Design review of a minibinder against the bacterial ribonuclease VapC

The target is ribonuclease VapC: MRAGGKNACSSCSASSNGTRPTIIRPSASASEPQVPLFVDTSVWSLALRRDQTADSAEVGMLIRTIESGETLSTTGLVLQELLQGFAGPKSRDQIVERFSALPLIVPDRDDHIHAAELRNQCRRKGVQIGTIDALLAQLCIRHDLTMLTTDEDFRHVAKHAALKVWQPPL

The starting binder is: MTVEELMARFEALADELGPRANLNRLLRRHLVRQLVAAGDYEGAKAALRQFIRFAERMLADRQ

This is the structural model for those sequences.
């Protein structure tokens, strides 16, 4: 594929070469720099809940990203998980309408292969993630997206892979 | 209808739906702005009509 791709694949899996995780928080010079996001099921679920519990840093980041004009990404599996988790035709209609305004990333064959390897690598490091979560992580890595999630498992994945996970500012 | 006329209808219906549709409203407005910036005015109209149909259905069910 590439003329020189000598260190890319092995260093990708190894981001453990003594450097802190490759996730770099944006500079504080702009309060929240615009980043391309992948939004997982956990954050969408919060955004759909009642107002009294929906005020998380992650939901705030989602709203600011939409307002700033950055394109948000997700995938059909996230849509499916949301629809499976919500009852009632009004919630269904809201979720379907909402996702119809979003670009959906579609996994290709290599994504499935790399996601399987990612899950196996995580398991060898003591990090258990499901098949779907491994695929979501792979999609974020391939598309150079920052995952917006409340699921701590993805933070553990980020220690062993080139996954970027958004963190609230201190 | 023009994009501007559909946009006005979109905003009015979103106001009527209330704060629970705020995320739907924000995402739809963003999509429409991207389509207009790309010169895809027919796509923008289609995106607005899709939200309008959704909003009218949701409001009809409240009665």
């Amino acid at each position: 594929m590439r003329a020189g791709g000598k260190n890319a694949c092995s260093s990708c899996s190894a981001s453990s070469n003594g450097t802190r995780p490759t996730i770099i928080r944006p500079s504080a010079s702009a309060s929240e720099p615009q980043v391309p996001l992948f939004v997982d099921t956990s954050v969408w679920s919060l955004a759909l809940r009642r107002d009294q519990t929906a005020d998380s840093a992650e939901v705030g980041m989602l709203i600011r990203t939409i307002e700033s004009g950055e394109t948000l990404s997700t995938t059909g599996l996230v849509l499916q998980e949301l629809l499976q988790g919500f009852a009632g035709p009004k919630s269904r209609d809201q979720i379907v309408e909402r996702f119809s305004a979003l670009p959906l990333i579609v996994p290709d064959r290599d994504d499935h292969i790399h996601a399987a390897e990612l899950r196996n690598q995580c398991r060898r490091k003591g990090v258990q993630i499901g098949t779907i979560d491994a695929l979501l992580a792979q999609l974020c890595i391939r598309h150079d997206l920052t995952m917006l999630t409340t699921d701590e498992d993805f933070r553990h994945v980020a220690k062993h892979a080139a996954l970027k996970v958004w963190q609230p500012p201190l | 209808m023009t994009v501007e006329e559909l946009m006005a209808r979109f905003e009015a219906l979103a106001d009527e739906l209330g704060p629970r549709a705020n995320l739907n409203r924000l995402l739809r407005r963003h999509l429409v702005r991207q389509l207009v910036a790309a010169g895809d005015y027919e796509g923008a109209k289609a995106a607005l009509r899709q939200f309008i149909r959704f909003a009218e259905r949701m409001l009809a069910d409240r009665q």

All structures and outcomes here come from computation, and none is measured in an experiment.

The first candidate carries A21->L, in the binder's second helix. There is reason to expect that this replacement makes binding much stronger. A21 only grazes target Q94, whereas leucine packs against it, so the longer side chain plausibly fills space that alanine leaves open. The binder also shifts, and its L23 loses contact with target W44. This candidate becomes the parent sequence, on which further replacements are made.

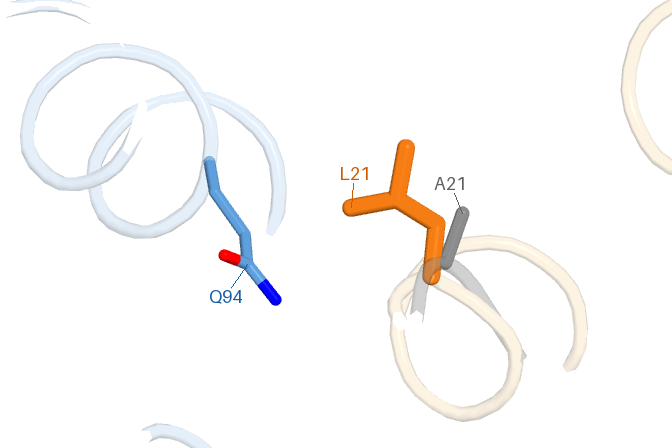
A21->L beside target Q94, with the old binder laid onto the new pose, the old side chain in gray, the new one in orange and target residues in blue. These views use one predicted model apiece and draw its polar contacts as dashes; the text counts only contacts that most of the models share.

The L23->W variant, also in the second helix, is one to drop, as it is predicted to bind far worse. Binder L23 rests on target R98 alone. Tryptophan adds target W44, A47, L48, L62, I63 and I66, and hydrogen-bonds to the A47 backbone. However, the pose moves, bringing binder R20 near the like charge of target K90 and taking binder M58 off that lysine. These changes may offset the extra nonpolar contact.

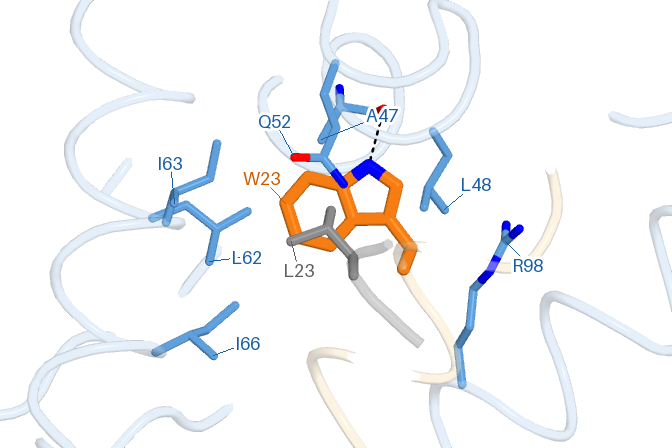
L23->W among target A47, L48, L62, I63, I66 and R98.

L31->Q, farther along the same helix, likely makes a much looser binder than the parent sequence. Both side chains lie against target A101, though the pose shifts. A polar amide may suit that small nonpolar surface less well in this particular background, but the contacts do not account for so large a loss.

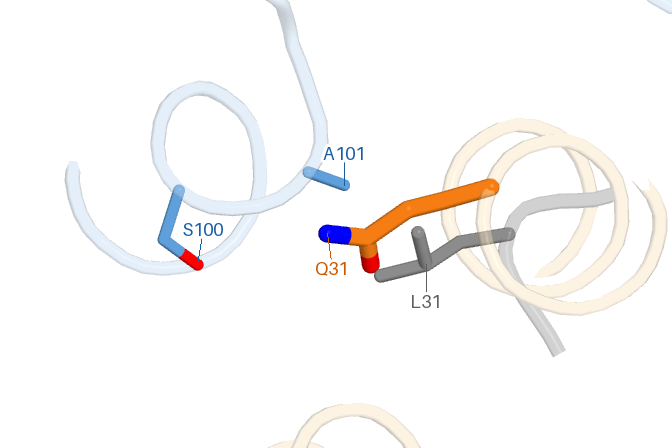
L31->Q next to target S100 and A101.

L23->W and L31->Q are next evaluated together, and the predicted effect on binding is unfavorable. W23 again reaches beyond target R98 into the nonpolar patch around L48 and L62, and Q31 stays on target A101. In the shifted pose, binder R28 also meets A101, while binder H30 gains target I66 and a hydrogen bond to the E70 backbone. The pair costs less than either replacement alone, which suggests that their effects depend on how the whole helix sits.

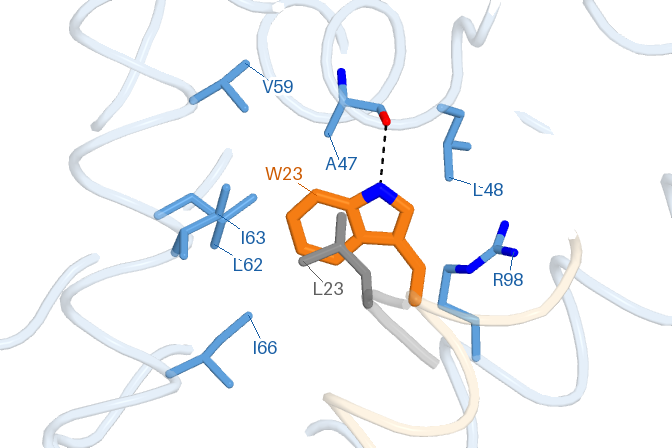
L23->W in the double variant, with target A47, L48, V59, L62, I63, I66 and R98.

Another candidate combines L23->W and L31->Q with F51->G in the third helix. Much weaker binding is to be expected. In the parent sequence these positions touch target R98, A101 and E97 respectively, but the variant cannot be placed reliably on the target. Glycine removes an aromatic ring and tends to loosen helices, which might further strain an already unfavorable pair.

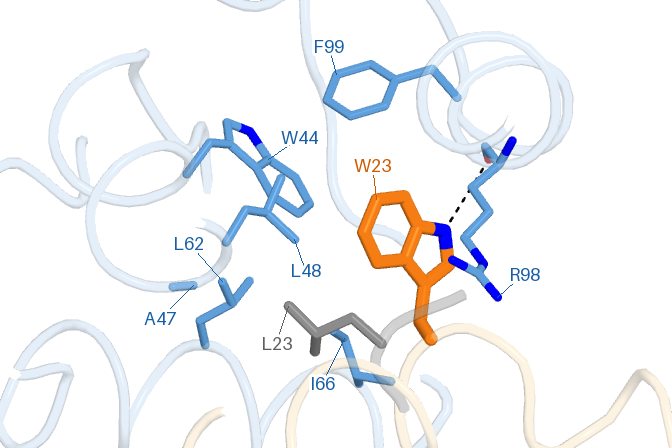
L23->W in the triple variant, with target W44, A47, L48, L62, I66, R98 and F99.

The N22->W variant is set aside, with worse binding predicted. Binder N22, in the second helix, has no steady partner, while tryptophan settles against target A47, V59 and I63. As the binder moves, its L23 regains target W44 and its L26 meets target I63 and I66. These added contacts do not explain the loss, and they show that a broader interface need not be a better one.

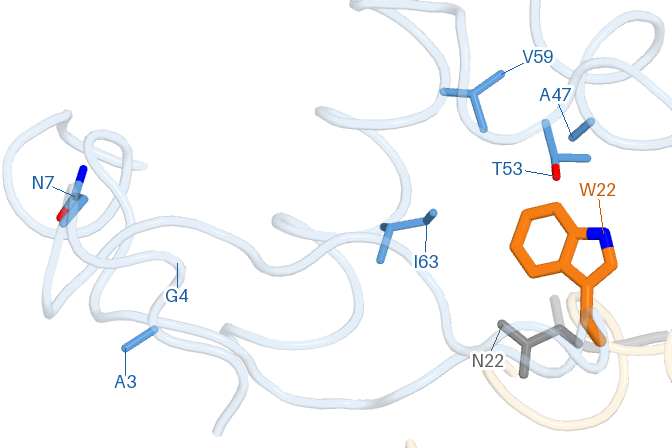
N22->W with target residues including A47, T53, V59 and I63.

L27->Q with R28->H likely loosens binding a great deal relative to the parent sequence. In the middle of the second helix, L27 sits against target I66, R98 and L102, and R28 forms a salt bridge with target E97 and a hydrogen bond with S100. No dependable pose emerges for the variant. Glutamine would bring a polar group to a largely nonpolar site, and histidine is shorter than arginine and mostly uncharged, so either could be responsible.

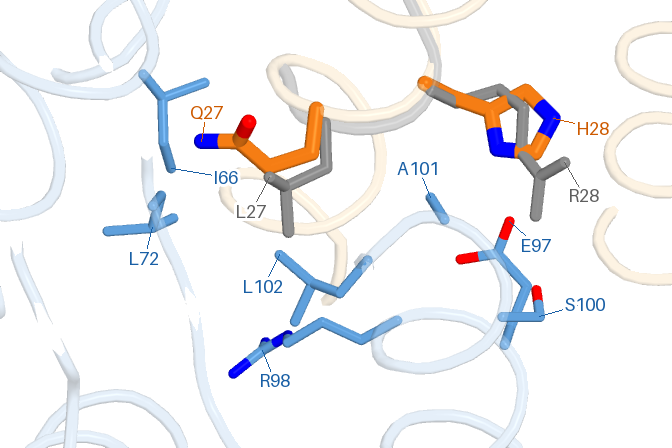
L27->Q and R28->H laid onto the earlier design's pose, with target residues including I66, E97, R98, S100 and L102.

For L26->Y, the computed verdict on binding is strongly unfavorable. L26, on the second helix, brushes target I63, I66 and E67, and tyrosine keeps only faint contact with I66 and E67. The ring gains no firm packing and the pose shifts, perhaps to accommodate its bulk, though such light contacts leave the cause uncertain.

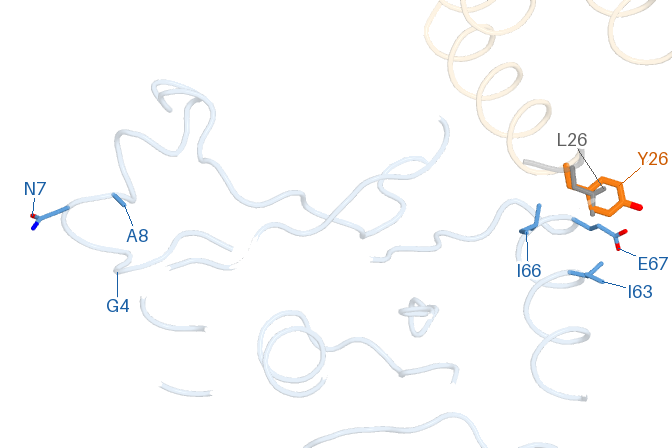
L26->Y with target residues including I63, I66 and E67.

The next candidate carries L27->I, A37->N and F54->N, and there is reason to expect far weaker binding. In the parent sequence, L27 lies on target I66, R98 and L102, A37 has no lasting target contact, and F54 in the third helix covers target D93, Q94 and E97. The variant's placement is too uncertain to read. Branching near the backbone at position 27, loss of the ring at 54 and asparagine's poor fit in helices could each contribute.

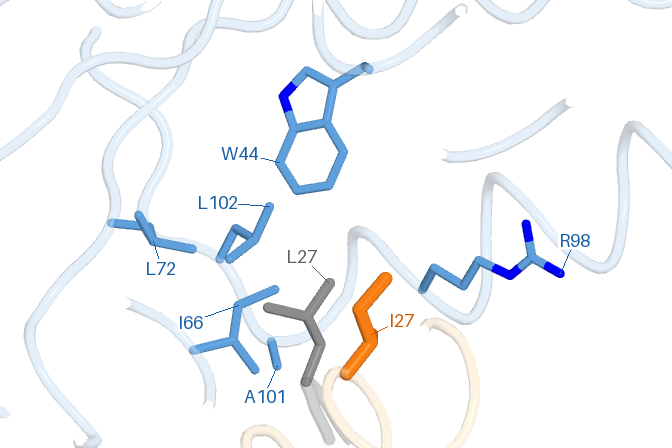
L27->I with target W44, I66, L72, R98, A101 and L102.

The N24->F variant is a drop, with much worse binding expected. N24, on the second helix, hydrogen-bonds to target E97, R98 and the backbone of Q94, and also leans on R98. Phenylalanine yields no trustworthy pose. Its side chain is much larger and cannot make those bonds, so this site appears to need a compact polar group.

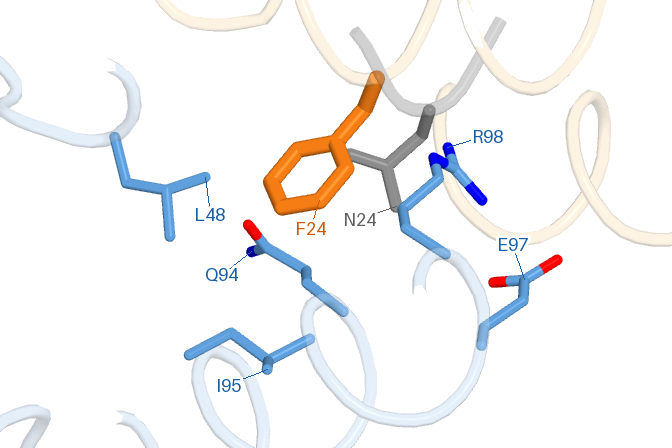
N24->F with target L48, Q94, I95, E97 and R98.

P19->Y with N24->D likely gives a far looser binder than the parent sequence. P19, at the start of the second helix, makes no steady contact, and the variant again has no reliable placement. Aspartate matches asparagine in size, but it gives up the amide's hydrogen-bond donor and would put a negative charge near target E97. That is a plausible cause, although the tyrosine's share cannot be separated out.

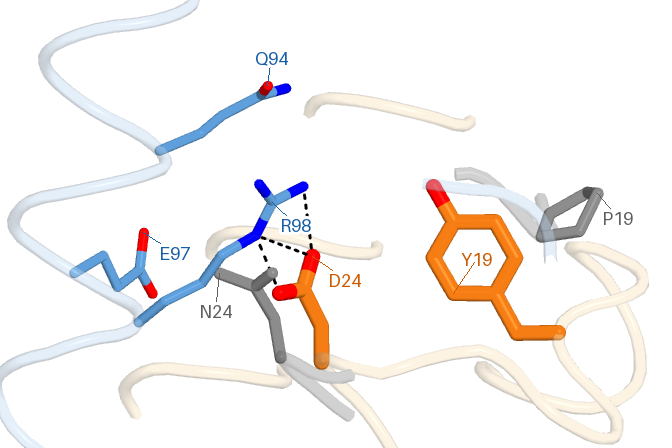
N24->D and P19->Y with target Q94, E97 and R98.

R20->E, L23->W and F51->G are evaluated as a set, and the call on predicted binding is strongly favorable. Binder position 20 keeps its backbone hydrogen bond to target Q94 and adds another to R98. W23 extends past target R98 to A47, L48, L62 and I63 and bonds to the A47 backbone, while G51 scarcely reaches target E97, where F51 rested. In the new pose, binder H30 gains target I66 and the E70 backbone. Binder L21 leaves target Q94, and binder N24 trades its bonds to E97 and the Q94 backbone for a bond to the Q94 side chain.

Glutamate may suit this basic region, since binder R20 lies near target R50 in the starting design and near target K90 with L23->W alone. The poor result of L23->W and F51->G alongside L31->Q fits that reading, but no variant isolates R20->E. All three replacements pass into the parent sequence.

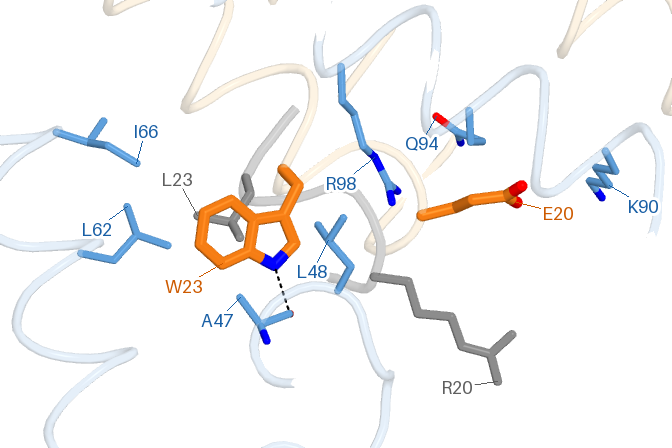
L23->W and R20->E with target A47, L48, L62, I66, K90, Q94 and R98.

E20->D with R33->D, both in the second helix, can be expected to weaken binding greatly. D20 loses the backbone hydrogen bonds to target Q94 and R98, and only skims those residues and R50. D33 gives up the arginine's light contact with target I66, E67 and G69. Binder N24 also loses its bond to Q94, although binder L27 gains target L102. Negative charge at position 20 may not be enough by itself, but the loss could also come from position 33.

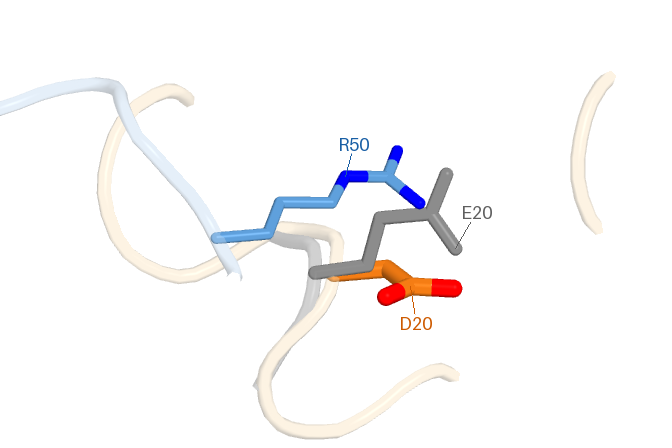
E20->D near target R50, with the old binder laid onto the new pose.

The R28->N variant is not kept, as it is modelled to bind far worse. Binder R28 makes a salt bridge with target E97 and hydrogen bonds to the E97 backbone and S100. Asparagine makes none of these and just reaches target A101, while binder L27 comes off target W44. This single replacement suggests that the site needs arginine's length and positive charge, consistent with the earlier candidate containing histidine there.

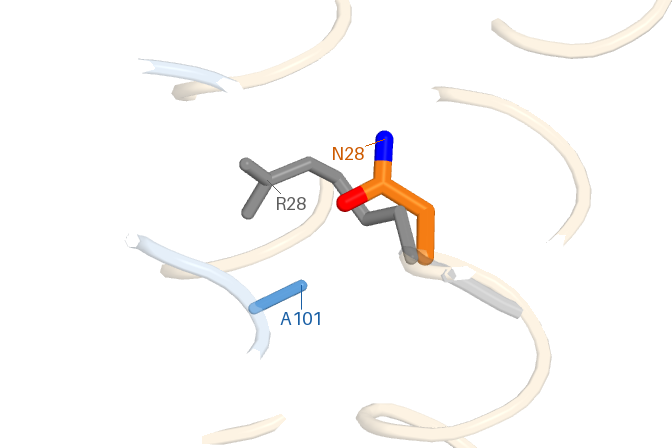
R28->N near target A101, with the old binder laid onto the new pose.

Q50->T with F54->Y, both in the third helix, likely leaves the binder much looser than the parent sequence. Q50 hydrogen-bonds to target E97 and S100, whereas the shorter threonine hardly reaches E97. F54 spans target D93, Q94 and E97, but tyrosine retains only E97. Binder E20 and N24 also lose their bonds to Q94. Both replaced positions give up contacts, so neither can be singled out.

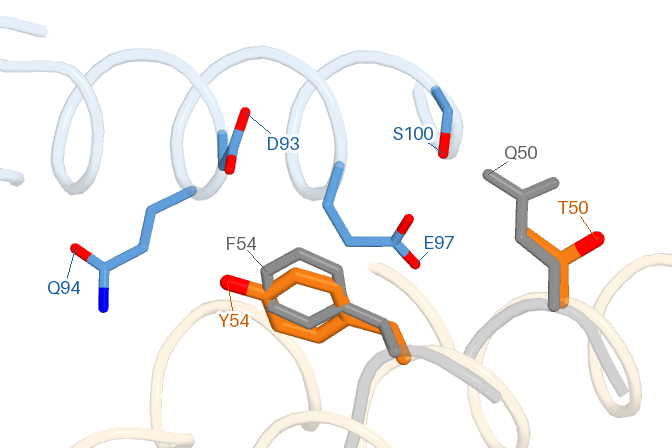
F54->Y and Q50->T with target D93, Q94, E97 and S100.

R29->I and L31->Q, in the second helix, are assessed together, and the predicted effect on binding is favorable. Position 29 has no steady target contact before or after, and Q31 lies on target A101 as leucine does. Binder R28 gains packing against A101, but the contacts otherwise explain little. Since L31->Q fares badly on the earlier parent sequence, the gain may come from isoleucine, from the altered setting of Q31, or from both. Both replacements are carried forward.

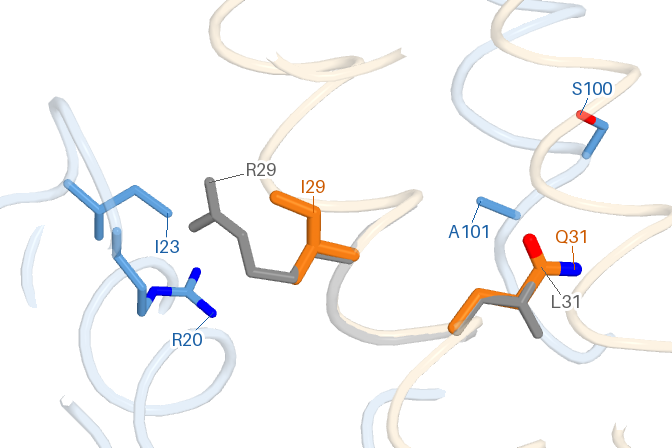
L31->Q and R29->I with target R20, I23, S100 and A101, the old binder laid onto the new pose.

This candidate is the best overall. It differs from the start by R20->E, A21->L, L23->W, R29->I, L31->Q and F51->G, has a confidently modelled interface, and is predicted to bind far better than the starting design.

Its sequence is: MTVEELMARFEALADELGPELNWNRLLRIHQVRQLVAAGDYEGAKAALRQGIRFAERMLADRQ

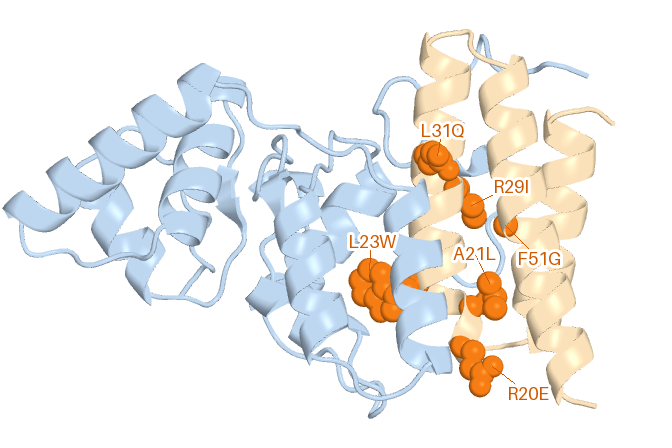
The whole final complex, with the target in pale blue, the binder in pale orange and the side chains that differ from the start as orange spheres.

The predictions favor a binder whose second helix serves both a nonpolar patch and a polar stretch of VapC. On the nonpolar side, they favor tryptophan at binder position 23 against target A47, L48, L62, I63 and I66, though it helps only in the company of E20 and G51. Binder L27 covers target W44, I66 and R98, and binder L26 and H30 adjoin I66. Binder H30 and Q34 also hydrogen-bond to the target's loop backbone at E70 and G69 respectively. Leucine is preferred to alanine at binder position 21, at least in the starting background, and the choice between leucine and glutamine at 31 depends on the rest of the sequence.

Along the target's polar stretch from D93 to S100, the predictions favor glutamate at binder position 20, a small neutral amide at 24 and a long, positive arginine at 28, supported from the third helix by glutamine at 50 and phenylalanine at 54. They disfavor bulky aromatics at 22, 24 and 26 and a shorter side chain at 28. On the weaker evidence of combined replacements, they also disfavor aspartate at 20 or 24 and departures from binder L27, Q50 and F54.